The target was a DUF4489 domain-containing protein from Clostridium.

Target sequence: MNSWSRKDYYYDDDCEPCKKRRKDDYDDHKNYPTIIKCGCPSSTTVPVATTAGTTFTLASLSLDTSKLKNPCIKLEFASNLVVDVAFVGTLSIQVFKLCGNQTTPIPVGPSWALGSLAALSSTTFSFFVCDCDSCFKDCCTYTVVATVVGVATVGTLNINNATLGAIATSGSGC

Starting binder sequence: SFEKEREFLAEIEVKLRELREEKRPGIKEDYDLLRSAVEQIAERYKDNPDIRNTSERILQEIKEIMAQ

Predicted complex (target, then binder):
Amino acid sequence: MNSWSRKDYYYDDDCEPCKKRRKDDYDDHKNYPTIIKCGCPSSTTVPVATTAGTTFTLASLSLDTSKLKNPCIKLEFASNLVVDVAFVGTLSIQVFKLCGNQTTPIPVGPSWALGSLAALSSTTFSFFVCDCDSCFKDCCTYTVVATVVGVATVGTLNINNATLGAIATSGSGC
Amino acid sequence: SFEKEREFLAEIEVKLRELREEKRPGIKEDYDLLRSAVEQIAERYKDNPDIRNTSERILQEIKEIMAQ
């Protein structure tokens, strides 16, 4: 009997297909943290005669997701819109993110229209976006930016108590 | 007094003069925005003759501009 036959069965290389089956044996009990973070409220004034293209940073939030696997982030924004008499203007609201040492902010989700307003006294403006397609491990700064579009503004708009919050958890993957 | 309301309407008049000098797509939407704002002011302050009469004058001006 040749002792060489024992060498063949120690060869578990073909179990690379079994390796794929063993991927199904992932430890389902591993729990990644859930991160909840809220920025400080801030207030912004859009002054009279603000020209198209002018931008305002309404809120910002920095989030470190390095402890998450395939992070998925829900961002929530809320504010109070206050006018004295009225406000004529259209704002495009967009969330951006800037991660690590990047220099160009990237849009997150759609833009939101806050437009065609007249004779507002006080109202709530809010929305959410999700950032779940990112494989970043770095700290990211999220900003909510309003841009005046179309006509230059008439009257003054106060965007009060603007708050950006985030809930981040591990996602299903890229 | 109603100083803020008069100032707002004066700003609308300035904007109307600026728009009359512009020729671009979408200018009609800009006039519609201004008209809507002034209509709401006229209704909200209908018991103030000064504000209401100024608002109605501006609305007539917008109507004449848009009829051209």

The structures and binding effects reported here, however plausible, were computed rather than measured.

In the first step, the binder's F8Y variant was predicted to bind far more weakly than the starting sequence. F8, in helix 1, had rested against target loop residues V85, A86, V154 and G155. The variant could not be placed reliably on the target, leaving the cost of the added hydroxyl unexplained. The starting design remained the parent sequence.

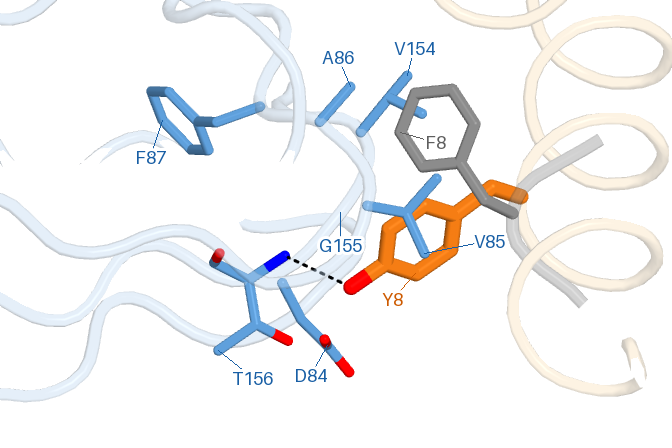
F8Y near target V85, A86, V154 and G155, with the old side chain gray, the new one orange and target residues blue. Only one of the repeated predictions is pictured each time, with dashes for its possible hydrogen bonds; the text counts only contacts that most of the models share.

With F8M installed, the modelled binder proved far inferior to the parent sequence. Again, no dependable binding geometry emerged. A flexible methionine may have been a poor replacement for a flat ring against this nonpolar patch.

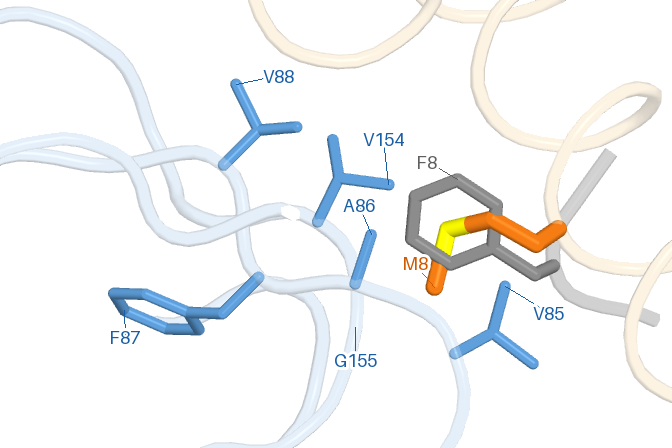
F8M beside target V85, A86, V154 and G155.

Q40M, in helix 2, left the binder's predicted affinity about the same and was not kept. Glutamine had lain against target A118, whereas methionine only grazed target V85 and A86, so the added hydrophobicity apparently found little use.

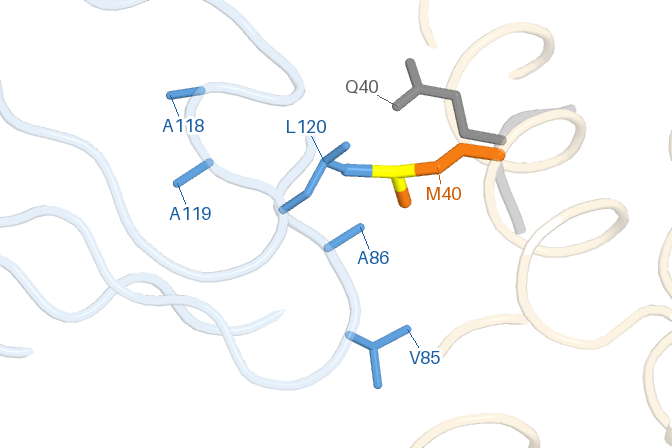
Q40M with target V85, A86 and A118.

Computed binding after the paired substitutions F8Y and K15Y was stronger, and this variant became the parent sequence. Y8 retained target V85, V154 and G155 and hydrogen-bonded to the A86 backbone. Y15, also in helix 1, lay against target V88, V151 and V154, where lysine had met V151, A152 and V154.

The binder also shifted: its E18 and L19 reached target V151, and E18 hydrogen-bonded to the target A152 backbone. Binder K4 lost its salt bridge to target D84, while E5 and I12 lost their packing against target V85 and V154, respectively. Since F8Y alone had fared badly, the gain presumably depended on K15Y, whose ring may have suited the valines and favored a position that accommodated Y8.

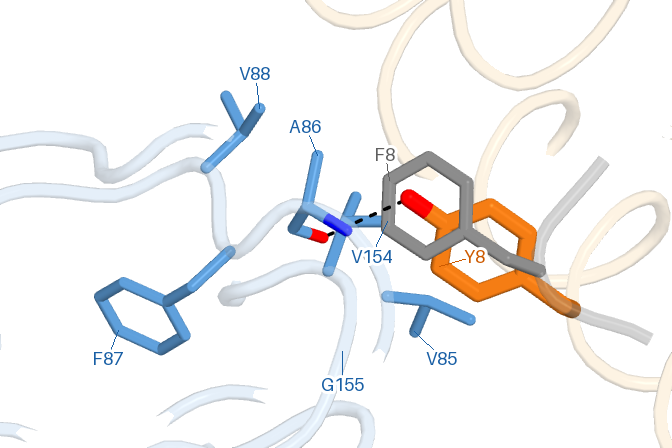
F8Y, made together with K15Y, among target V85, A86, V154 and G155.

Following Y8N, the target was predicted to be bound far worse than by the parent sequence. No credible arrangement of the complex was found. Asparagine can form hydrogen bonds, but was probably too short and polar to replace the ring against target V85 and V154.

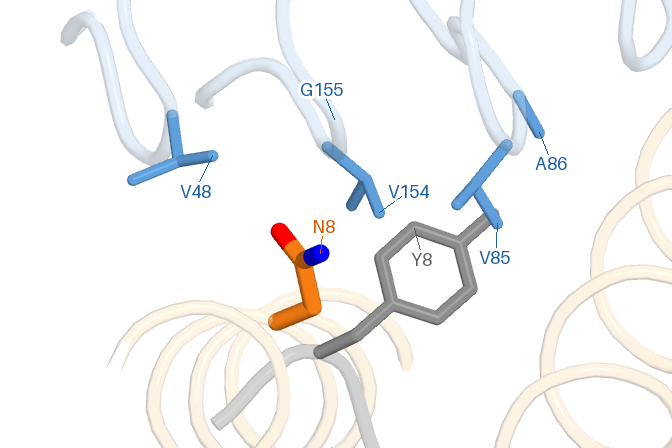
Y8N near target V85, A86, V154 and G155.

The D30N variant, set against the parent sequence, was modelled as a roughly equivalent binder and was not retained. At this helix 2 position, both residues contacted target V88 and hydrogen-bonded to S116, suggesting that the negative charge was dispensable. Binder L33 lost its contact with target S116 at no evident cost.

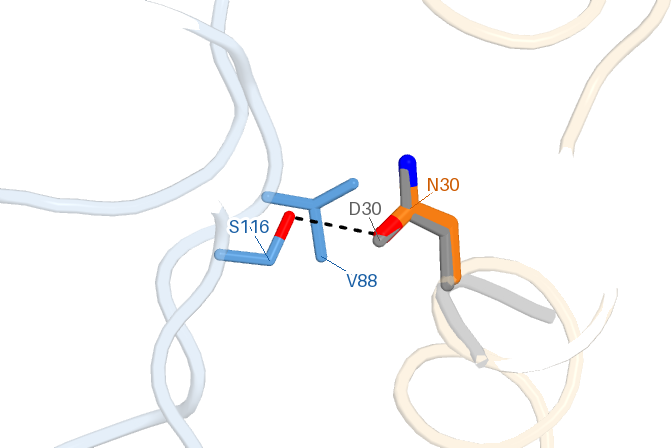
D30N with target V88 and S116.

With Y8M and R24V installed, the binder was expected to be greatly inferior. M8 sat against target V85, A86 and V154 but lacked the backbone hydrogen bond and the G155 contact. In the binder's loop, V24 lost arginine's contact with target G150. A new contact between binder L33 and target L117 did not compensate, and the effects of the two substitutions could not be separated.

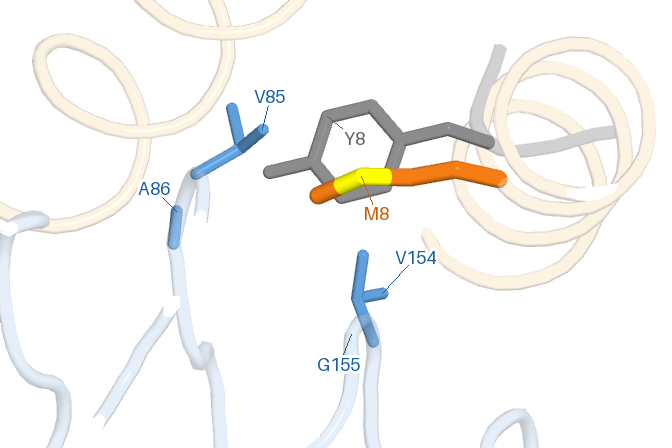
Y8M beside target V85, A86, V154 and G155.

L34I, in helix 2, rendered the modelled binder less sticky toward the target. Both isomers contacted target V88, so the contacts did not explain the decline. Branching nearer the backbone may have suited the helix less well.

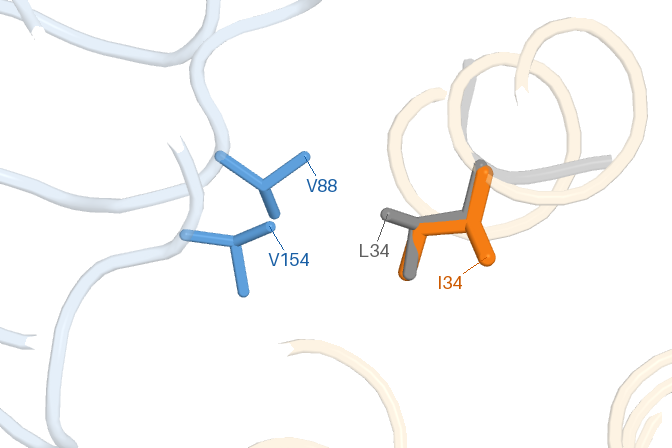
L34I with target V88 and V154.

Predicted binding after L33Q was much weaker. Leucine had pressed against target S116 and A118 from helix 2, whereas glutamine merely brushed these and A86, F87 and L117. A polar amide was probably ill suited to this largely nonpolar surface.

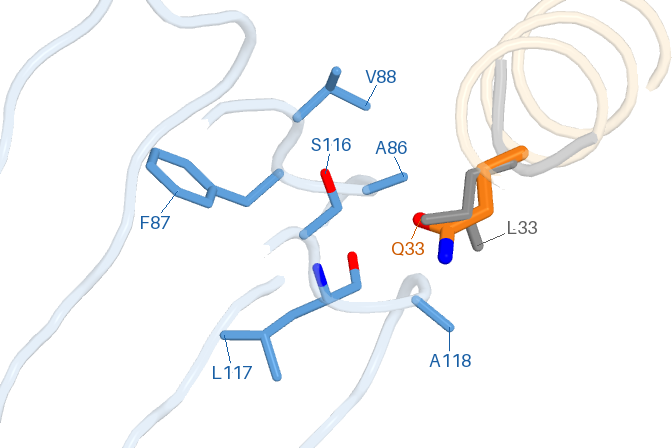
L33Q among target A86, F87, S116, L117 and A118.

Following Y8T, the target was expected to be held far less well than by the parent sequence. The variant had no reliable placement. Threonine kept a hydroxyl but presumably lacked the reach to bond with the target A86 backbone and the breadth to cover V85 and V154.

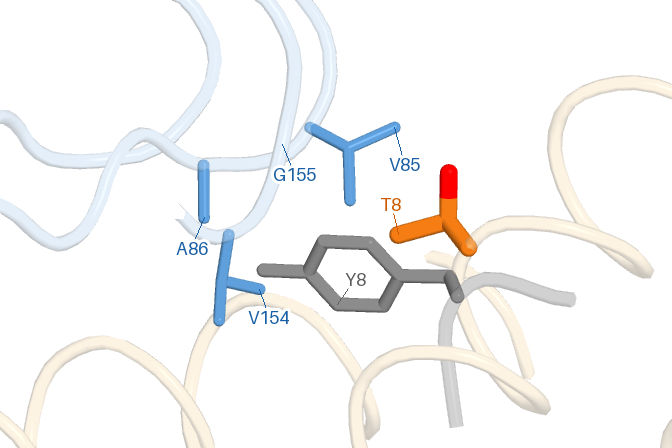
Y8T near target V85, A86, V154 and G155.

The variant carrying E22N and L33V was computed to be a weaker binder than the parent sequence. E22, in helix 1, had only skimmed target G150 and V151, and asparagine made no lasting contact. V33 kept target S116 but exchanged A118 for V88. Valine's shorter reach may have mattered, although neither substitution was tested alone.

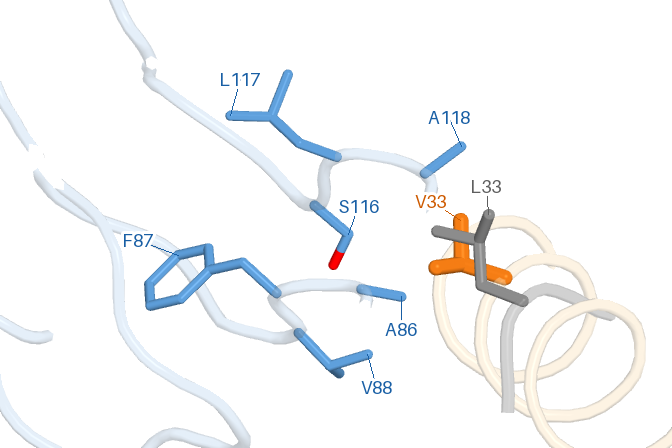
L33V with target V88, S116 and A118.

With I12M installed in helix 1, the binder was predicted to be inferior. Both side chains made only glancing contact with target V154. Binder E11 gained target A49 while binder L33 lost target S116, changes that offered no clear explanation.

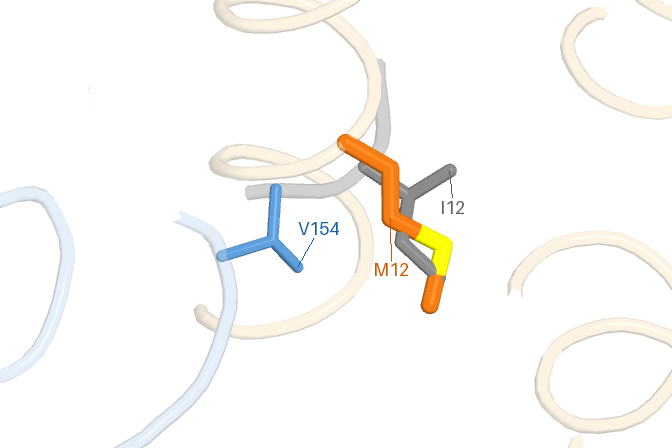
I12M beside target V154.

R24I raised the binder's computed affinity and was carried into the parent sequence. Isoleucine preserved the loop's contact with target G150. Elsewhere, binder E11 gained target A49 and V154, and binder I12 regained V154. A compact nonpolar side chain in the loop may have helped helix 1 settle against the target.

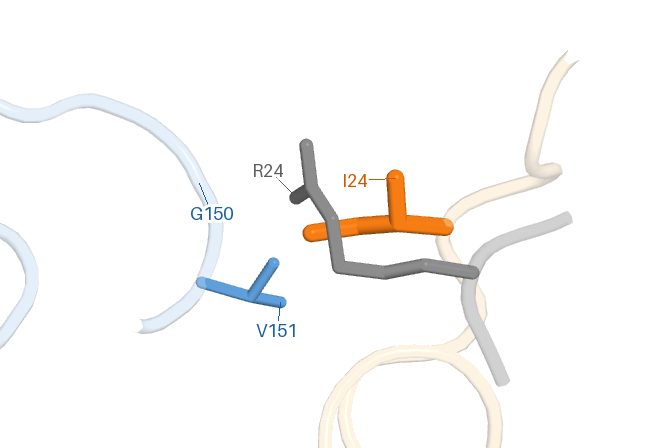
R24I with target G150 and V151.

Modelled binding after E18K and R44Y was far weaker. K18 lost glutamate's packing against target V151 and its hydrogen bond to the A152 backbone, while position 44, in helix 2, made no stable contact before or after. The newly gained contacts of binder E11 and I12 also disappeared. Lysine's side chain cannot accept a hydrogen bond as glutamate's can, a plausible cause, but an effect of R44Y was not excluded.

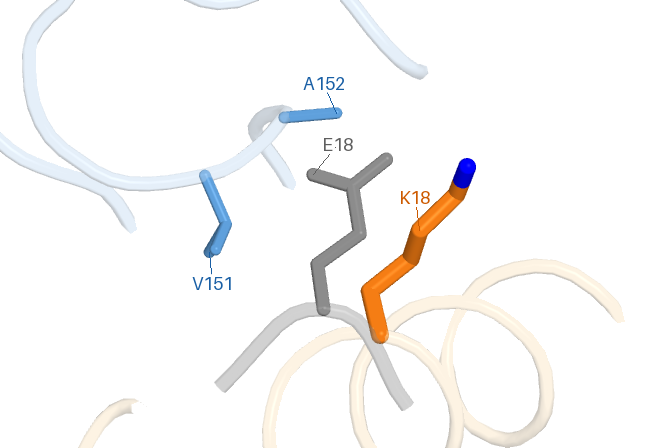
E18K near target V151 and A152.

Following E11G, the target was predicted to be bound better than by the parent sequence, and the substitution was kept. Glutamate, in helix 1, had contacted target V48, A49 and V154 and hydrogen-bonded to the G155 backbone. Glycine scarcely reached A49 and V154, although binder L34 gained target V154. The contacts alone did not explain the improvement; removing the side chain may have relieved crowding or avoided burying a charge.

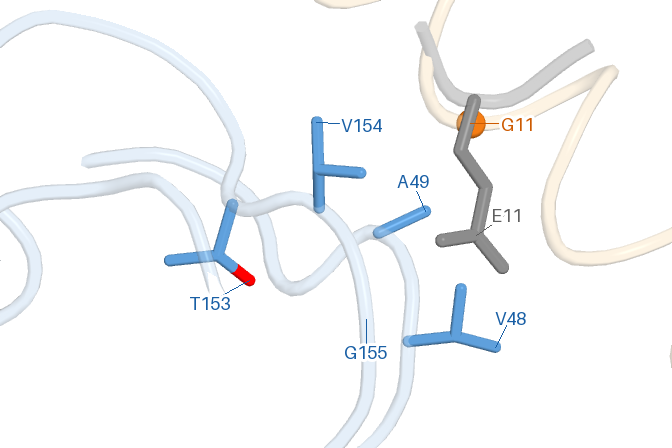
E11G among target V48, A49, V154 and G155.

The best design overall combined F8Y, E11G, K15Y and R24I. It was predicted to bind far better than the starting sequence, through a confidently modelled interface.

Final binder sequence: SFEKEREYLAGIEVYLRELREEKIPGIKEDYDLLRSAVEQIAERYKDNPDIRNTSERILQEIKEIMAQ

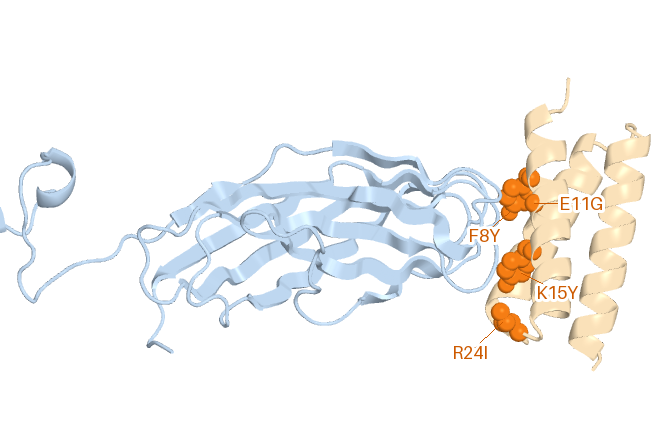
The whole final complex, with the target pale blue, the binder pale orange and side chains that differ from the start as orange spheres.

Overall, the predictions favored covering the target's valine-rich loops with aromatic and aliphatic side chains, supported by hydrogen bonds to their backbone. On binder helix 1, this meant tyrosines at 8 and 15 together, glutamate at 18, and the nonpolar I12 and L19, with E7 resting against target V48. Glycine was preferred to glutamate at 11, and isoleucine to arginine at loop position 24. On helix 2, the predictions favored leucines at 33 and 34 and accepted either aspartate or asparagine at 30 as a partner for target S116. They disfavored nonaromatic residues at 8, Y8 without Y15, methionine at 12, glutamine at 33 and isoleucine at 34. Lysine at 18 and valine at 24 or 33 also appeared best avoided, though each was tested only alongside another substitution.